Biochemist: The target is a DUF2922 domain-containing protein from a Bacillota bacterium: METTLQLVFLNAGGGRVTLSIPQPLADLTAVTVEAAMDQIINANVFVSAGGGLTSKVRAVLVSRQTEEIAEF

The starting antibody Fv, numbered sequentially along each chain, is: VH: QVQLVESGGGVVQPGRSLRLSCAASGFTVSDYHMHWVRQAPGKGLEWVALINANTGKTYYADSVKGRFTISRDNSKNTVYLQVNTLRAEDTALYYCARDMVSENSLTLPPFDYWGQGTLVTVSS VL: QSVLTQPPSVSAAPGQMVTISCSGSSSNYFINLRSWYQHLPGTAPKLLIYDANKRPSGIPDRFSGSKSGTSVTLGITGLQTGDEADYYCGTFDFSLNELVFGGGTKLTVL

Predicted complex (target, then binder):
């Protein structure tokens, strides 16, 4: 199973930009994720084509499983 | 073709100042966060400063804060590092580096293009 | 002090494989993403890997990145004498609020 944490932000141009973290460390909570996203906005080292980061949109943990049903 | 060429290094006495330049070609410097990274003799890489592409705000490593100033001149497509009150520990090869930009995604700041560096030697 | 720990040196023969680790000490929360740079003597550093496991265009697939827990690893297969260089990992350190590099690893190809 592959998991990816997607942190979605708004930029100054009103666009959405995503930081993708494959196989994130355990102990994800809403509190720790929100704190990290706030630090990313405030650190101001991350750039997007549509301007600096202005707010948090969402954090999504996406899991993908593949099951082979048949081989021919 | 992306290219970064640093200049302005030299041998100076402690307490003196230099202005380092990073002339860019193949891209517009105001579209990218631009960084300075240095390497002291026999040591590893040390991040020094950045100028934010979007806001123009500047940020510094604690080791140089208050003494160094990063700036840019968009009309010359050039980034500068003013290095003041130089100390022996500031002796290093100073690299200009470009931060990678993505349209719909963020990355942790990788430096996709670097210059060859300009040497600053602080010697009494 | 670097907050990213790398072995000071590694070595192997041409054609073999090496790994170089980059261990974080604490500050990046659940984010375990690093970049890798090759620094050949007398040249500019060159980006090999970003976001722990992605290769920029032009980097051969014998360079790979992986991660496990707080450790990120650069793998180099099919070693060539031209791979002899210093290798650095880098990241953003949230507690320092700075970009940081590991201390570097000298790769010797014997």
């Amino acid at each position: 199973m592959e998991t990816t944490l997607q942190l979605v932000f708004l930029n100054a141009g009103g666009g959405r930009v995503t930081l993708s973290i494959p196989q994130p460390l355990a102990d994800l909570t809403a509190v720790t994720v929100e704190a990290a996203m706030d630090q990313i906005i405030n650190a101001n080292v991350f750039v997007s084509a549509g301007g600096g980061l202005t707010s948090k949109v969402r954090a999504v943990l996406v899991s993908r499983q593949t099951e082979e049903i048949a081989e021919f | 073709q992306v290219q970064l060429v640093e200049s302005g290094g030299g041998v100076v006495q402690p307490g003196r100042s230099l202005r380092l330049s990073c002339a860019a070609s193949g891209f517009t410097v105001s579209d990218y966060h631009m960084h300075w990274v240095r390497q002291a003799p026999g040591k590893g890489l040390e991040w020094v400063a950045l100028i934010n592409a979007n806001t123009g705000k500047t940020y510094y490593a604690d080791s140089v804060k208050g003494r160094f100033t990063i700036s840019r001149d968009n009309s010359k497509n050039t980034v500068y590092l003013q290095v003041n009150t130089l100390r022996a520990e500031d002796t290093a090869l100073y690299y200009c580096a470009r931060d990678m930009v993505s349209e719909n995604s963020l990355t942790l700041p990788p430096f996709d293009y670097w210059g060859q560096g300009t040497l600053v030697t602080v010697s009494s | 002090q670097s907050v990213l720990t790398q072995p000071p040196s590694v070595s192997a023969a041409p054609g073999q494989m090496v790994t170089i680790s980059c261990s974080g000490s604490s500050s990046n929360y659940f984010i375990n993403l690093r970049s890798w740079y090759q620094h050949l003597p007398g040249t500019a550093p060159k980006l090999l890997i970003y976001d722990a496991n992605k290769r920029p265009s032009g980097i051969p697939d014998r360079f790979s990145g992986s991660k496990s827990g707080t450790s990120v690893t650069l793998g180099i297969t099919g070693l060539q004498t031209g791979d002899e260089a210093d290798y650095y990992c880098g990241t953003f350190d949230f507690s320092l609020n700075e970009l940081v590099f590991g201390g570097g690893t000298k790769l010797t190809v014997l």

Structural biologist: Every structure and outcome here is computed, and none has been confirmed by experiment.

Biochemist: What does VH Asn54Ser do?

Structural biologist: Asn54, in CDR-H2, rests against target Gly51 and hydrogen-bonds to the backbone of Gly52. The mutant ranks about the same, so the starting design remains the reference for comparison. Serine only grazes those glycines, which suggests the hydrogen bond contributes little.

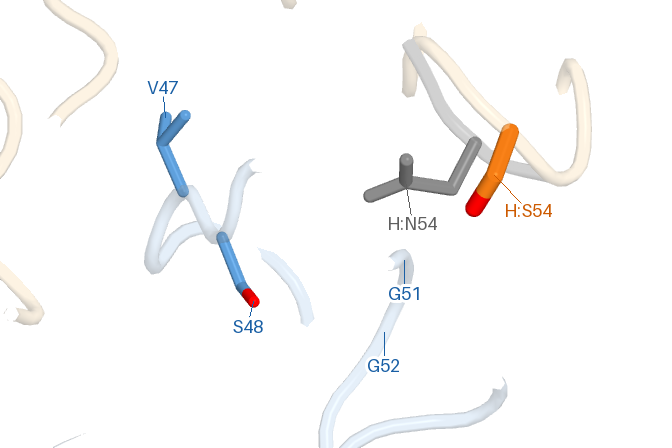
VH Asn54Ser near target Val47, Ser48, Gly51 and Gly52, with the old side chain gray, the new one orange and the target blue. Dashes in these pictures mark polar contacts in a single prediction; the text counts only contacts that most of the models share.

Biochemist: And VH Val101Asn, in CDR-H3?

Structural biologist: Val101 lies against target Val47 and Ala49. The predicted effect is neutral, and valine stays. Asparagine keeps the Val47 contact, so this position seems to tolerate a polar group of similar size.

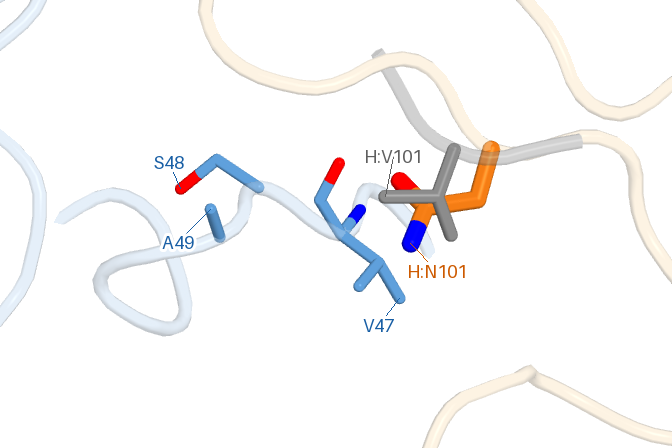
VH Val101Asn beside target Val47, Ser48 and Ala49.

Biochemist: How does VH Pro109Leu fare?

Structural biologist: This CDR-H3 proline touches target Val45. The mutant ranks better and becomes the reference. Leucine reaches both Val45 and Phe46, probably covering more of that hydrophobic patch. A backbone hydrogen bond also appears between VH Ser102 and target Ala49, so the loop may settle differently.

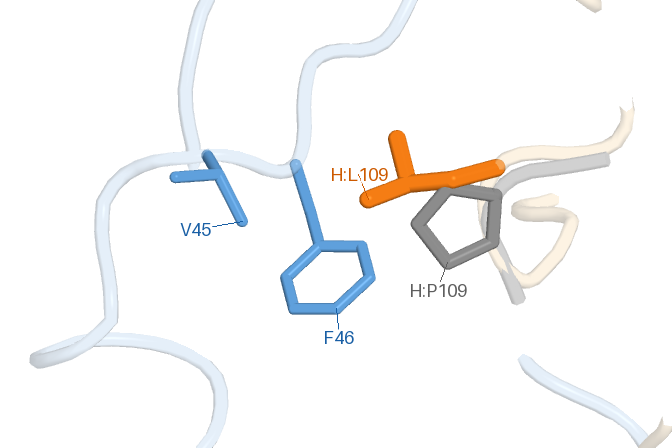
VH Pro109Leu with target Val45 and Phe46.

Biochemist: Suppose VH takes Leu50Ile, Lys57Asp and Leu109Arg together.

Structural biologist: In CDR-H2, Leu50 brushes target Val45 and Lys57 brushes Asn44, while Leu109 sits on Val45 and Phe46. This is a predicted loss, and the reference stands. None of the new residues holds a steady contact. Arginine plausibly suits the hydrophobic patch poorly, though its share cannot be separated from the others.

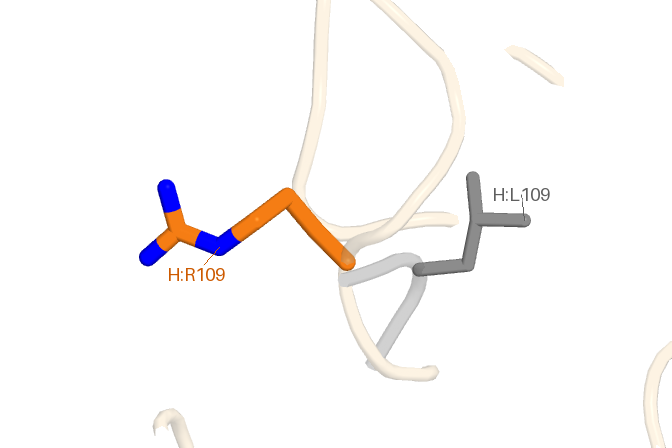
VH Leu109Arg, with the old binder laid onto the new pose and no target residue close enough to draw.

Biochemist: What about VH Glu103Arg and Thr107Val with VL Ser95Arg?

Structural biologist: In CDR-H3, Glu103 skims target Val17, Ser48 and Ala49, and Thr107 skims Phe46. Ser95, in CDR-L3, has no lasting contact. The mutant ranks far worse and is dropped. It cannot be placed reliably on the target, and those faint original contacts do not explain why.

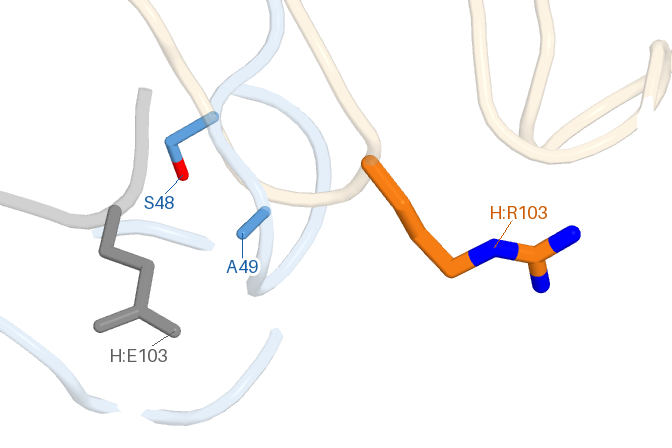
VH Glu103Arg near target Ser48 and Ala49, with the mutant laid onto the earlier design's pose.

Biochemist: Take VH Ser102Lys with VL Asp51Gly and Asn53Asp.

Structural biologist: Ser102 makes the backbone bond to target Ala49, and the two CDR-L2 residues lightly touch target Pro22. The predicted effect is strongly negative, so none is kept. No dependable binding pose emerges. Altered charge or loop flexibility could be responsible, but no single replacement can be blamed.

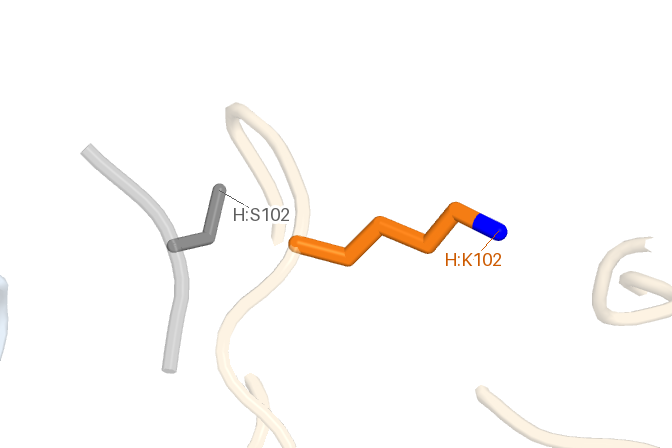
VH Ser102Lys, with the mutant laid onto the earlier design's pose and no target residue within drawing range.

Biochemist: What happens with VH Asn52Tyr plus VL Asp51Ser and Phe94Tyr?

Structural biologist: Asn52 is at the fringe of target Asn44, and Asp51 at the fringe of Pro22. Phe94, in CDR-L3, nestles against target Gln39, Ile40 and Phe46. The mutant is predicted to bind much more weakly and is set aside. Its position on the target is uncertain, leaving no new contacts to interpret.

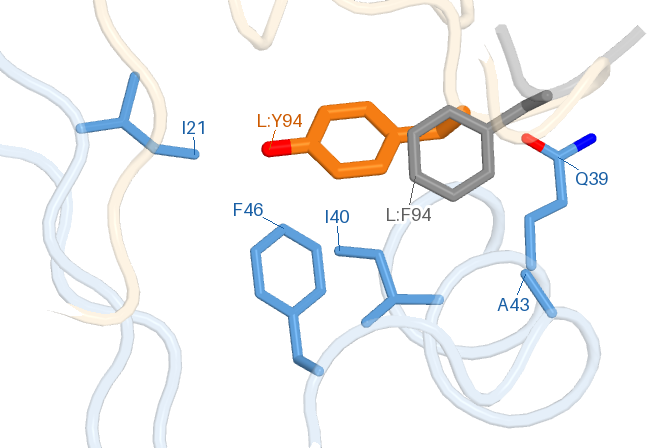
VL Phe94Tyr with target Ile21, Gln39, Ile40, Ala43 and Phe46.

Biochemist: And VH Ser102Thr alone?

Structural biologist: Serine holds target Ala49 through its backbone. The ranking is essentially unchanged, as is the reference. Threonine makes the same bond, which needs no side-chain atoms.

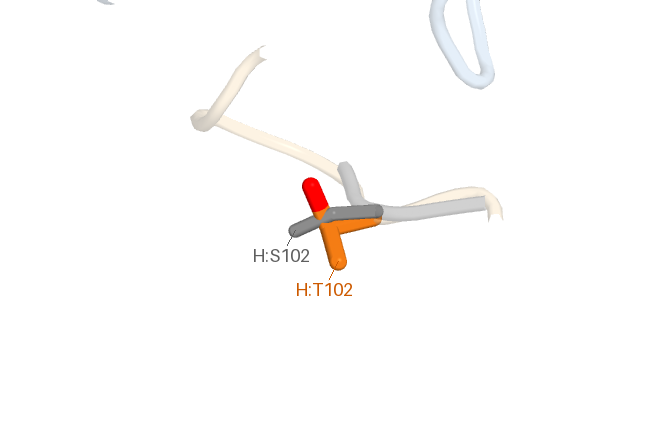
VH Ser102Thr, with no target residue close enough to show.

Biochemist: What does VL Phe94Tyr do by itself?

Structural biologist: The original ring meets target Gln39, Ile40 and Phe46. The mutant ranks worse, so phenylalanine stays. Tyrosine keeps those contacts and adds Ala43, but VH Ser102 and Asn104 lose their backbone bonds to target Ala49 and Thr18, and VH Leu109 loses Phe46. The hydroxyl may fit this largely nonpolar site poorly and shift the binder.

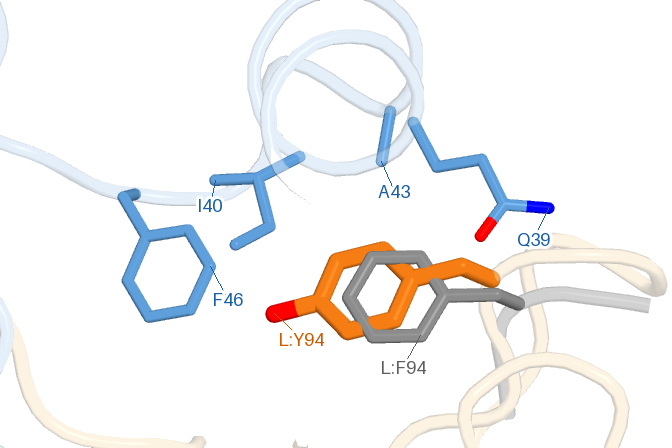
VL Phe94Tyr against target Gln39, Ile40, Ala43 and Phe46.

Biochemist: How about VL Phe94Asn?

Structural biologist: That removes the ring from the same three target residues. The result is a predicted loss, and it is not carried forward. The pose is too uncertain to read, but together with tyrosine this suggests the site prefers a large side chain without polar groups.

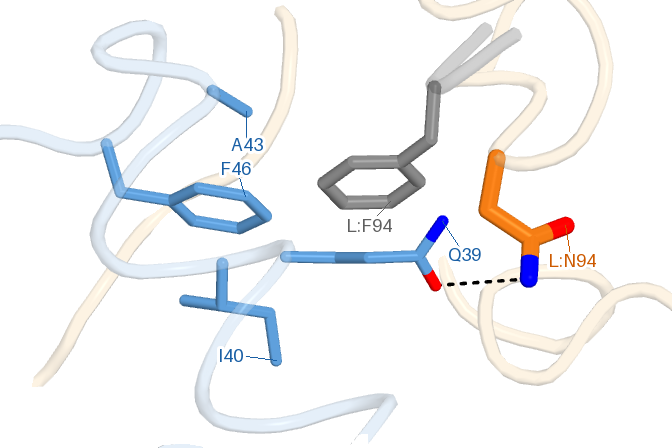
VL Phe94Asn near target Gln39, Ile40, Ala43 and Phe46.

Biochemist: Consider VH Glu103Ser and Leu106Ile with VL Asn32Ala.

Structural biologist: Leu106, in CDR-H3, fits among target Phe9, Val17, Leu19 and Leu53, and pairs its backbone with Thr18. Glu103 grazes target Val17, Ser48 and Ala49, and Asn32, in CDR-L1, grazes Leu25. The predicted effect is negative, so the reference holds. There is no trustworthy pose. Isoleucine branches closer to the backbone and might fit the pocket less well, but this mutant does not isolate it.

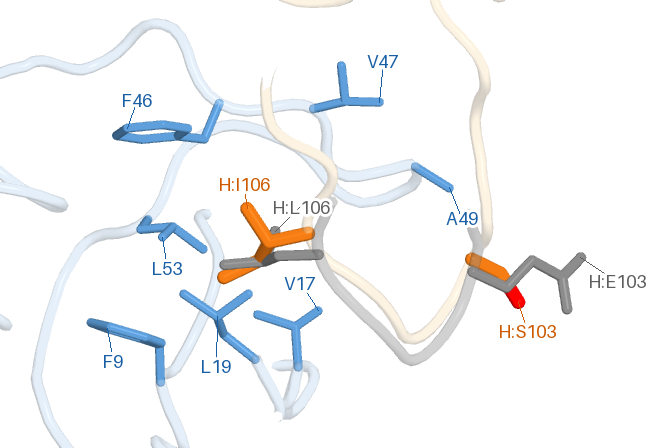
VH Leu106Ile and Glu103Ser with target Phe9, Val17, Leu19, Phe46, Val47, Ala49 and Leu53.

Biochemist: What comes of VL Phe30Val?

Structural biologist: In the reference, this CDR-L1 ring contacts target Leu7, Ile21 and Ala36. The replacement brings a large predicted gain and gives a new reference. Valine lies against target Leu28, Thr32 and Ala36. Around it, VL Asn28 gains a hydrogen bond to target Gln39, VL Tyr29 moves from Ala36 to Leu25, and VL Ile31 picks up Ala36. The smaller side chain probably lets the whole loop sit better against the helix.

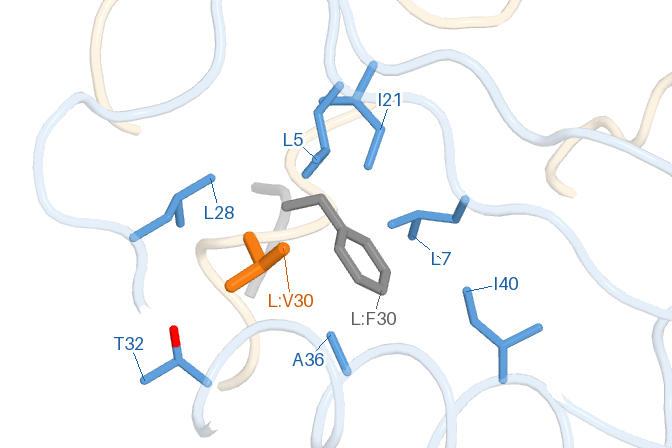
VL Phe30Val among target Leu5, Leu7, Ile21, Leu28, Thr32, Ala36 and Ile40.

Biochemist: And VH Asn54Tyr and Val101Ile with VL Phe92Tyr?

Structural biologist: By now Asn54 hardly reaches target Gly51, and Val101 touches Ser48 and Ala49. Phe92, in CDR-L3, covers target Ala43, Val45 and Phe46. The mutant is predicted to bind more tightly, and all three enter the reference. Tyr54 leans on Ala49, Ile101 adds Val47, and Tyr92 keeps the same partners. Fuller coverage of the target loop may explain it, though the credit belongs to the set.

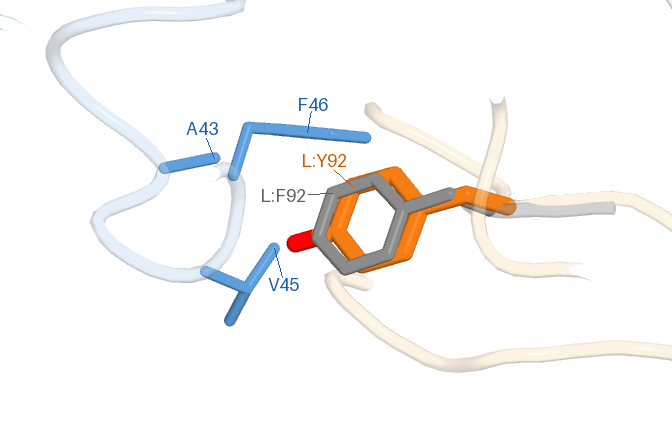
VL Phe92Tyr beside target Ala43, Val45 and Phe46.

Biochemist: What about VH Leu109His?

Structural biologist: Leucine is still on target Val45 and Phe46. This mutant ranks worse, so leucine remains. Histidine touches both and even hydrogen-bonds to the Val45 backbone. That bond apparently does not repay the cost of burying a polar ring on a hydrophobic patch.

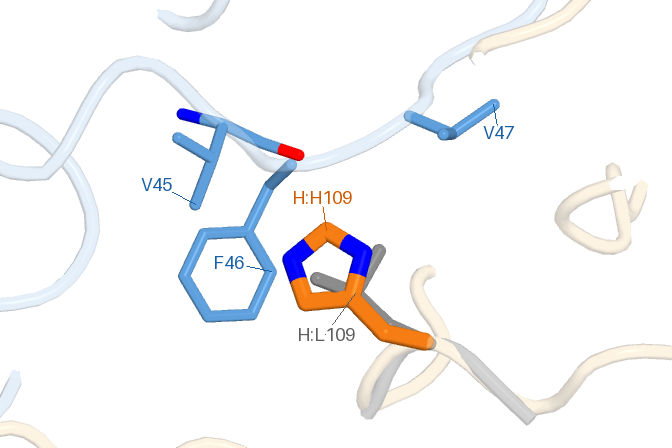
VH Leu109His with target Val45, Phe46 and Val47.

Biochemist: Does VH Ser102Glu change anything?

Structural biologist: Serine's contact is again the backbone bond to target Ala49. There is neither predicted gain nor loss, and serine is retained. Glutamate preserves the bond, as threonine does, so this side chain appears to matter little among these three.

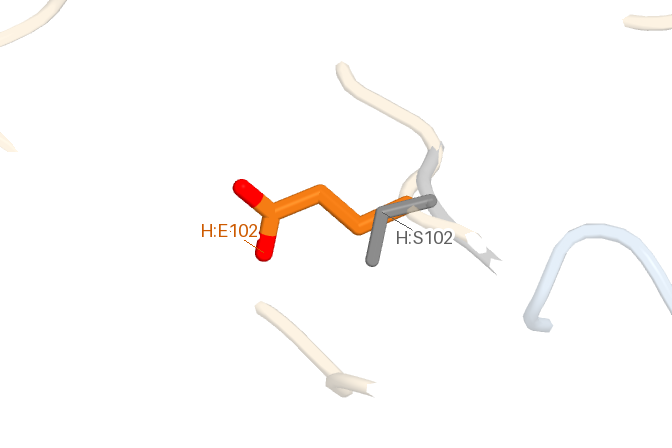
VH Ser102Glu, with no target residue near enough to draw.

Biochemist: And VH Ser105Glu?

Structural biologist: This CDR-H3 serine only skims target Val17 and Thr18. The mutant ranks level with the reference, which is kept. Glutamate just brushes Thr18, presumably leaving its charge in solvent.

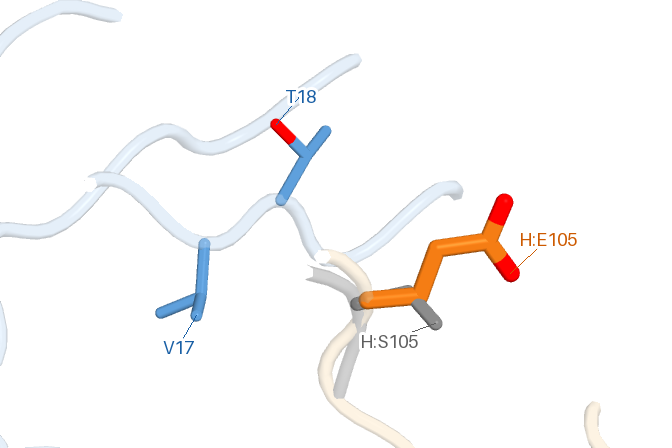
VH Ser105Glu near target Val17 and Thr18.

Biochemist: Which design comes out best overall?

Structural biologist: The one carrying VH Asn54Tyr, Val101Ile and Pro109Leu with VL Phe30Val and Phe92Tyr. It ranks far better than the start, and its interface is predicted with confidence. Its sequence is: VH: QVQLVESGGGVVQPGRSLRLSCAASGFTVSDYHMHWVRQAPGKGLEWVALINAYTGKTYYADSVKGRFTISRDNSKNTVYLQVNTLRAEDTALYYCARDMISENSLTLLPFDYWGQGTLVTVSS VL: QSVLTQPPSVSAAPGQMVTISCSGSSSNYVINLRSWYQHLPGTAPKLLIYDANKRPSGIPDRFSGSKSGTSVTLGITGLQTGDEADYYCGTYDFSLNELVFGGGTKLTVL

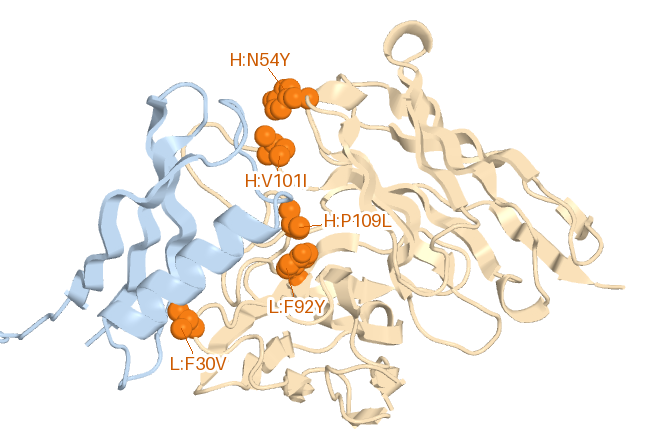
The final complex, with the target pale blue, the binder pale orange and side chains that differ from the start as orange spheres.

Biochemist: So what does this target want from a binder?

Structural biologist: The predictions favor well-fitted hydrophobic side chains, supported by backbone hydrogen bonds. Target Val45 and Phe46 are covered by VH Leu109 and VL Tyr92, with VH Leu108 also on Phe46. VH Leu106 occupies the pocket around target Phe9, Val17, Leu19 and Leu53, while VH Ile101 and Tyr54 cover the loop at Ala49. The backbones of VH residues 102, 104 and 106 bond to target Ala49 and Thr18.

Along the target helix, the predictions favor compact valine at VL 30, beside VL Ile31, and phenylalanine at VL 94 against Gln39 and Ile40. They argue against a bulky ring at VL 30 and polar groups at VL 94 or VH 109, even when these add a contact. Glutamate is tolerated at VH 102 or 105, but brings no predicted gain.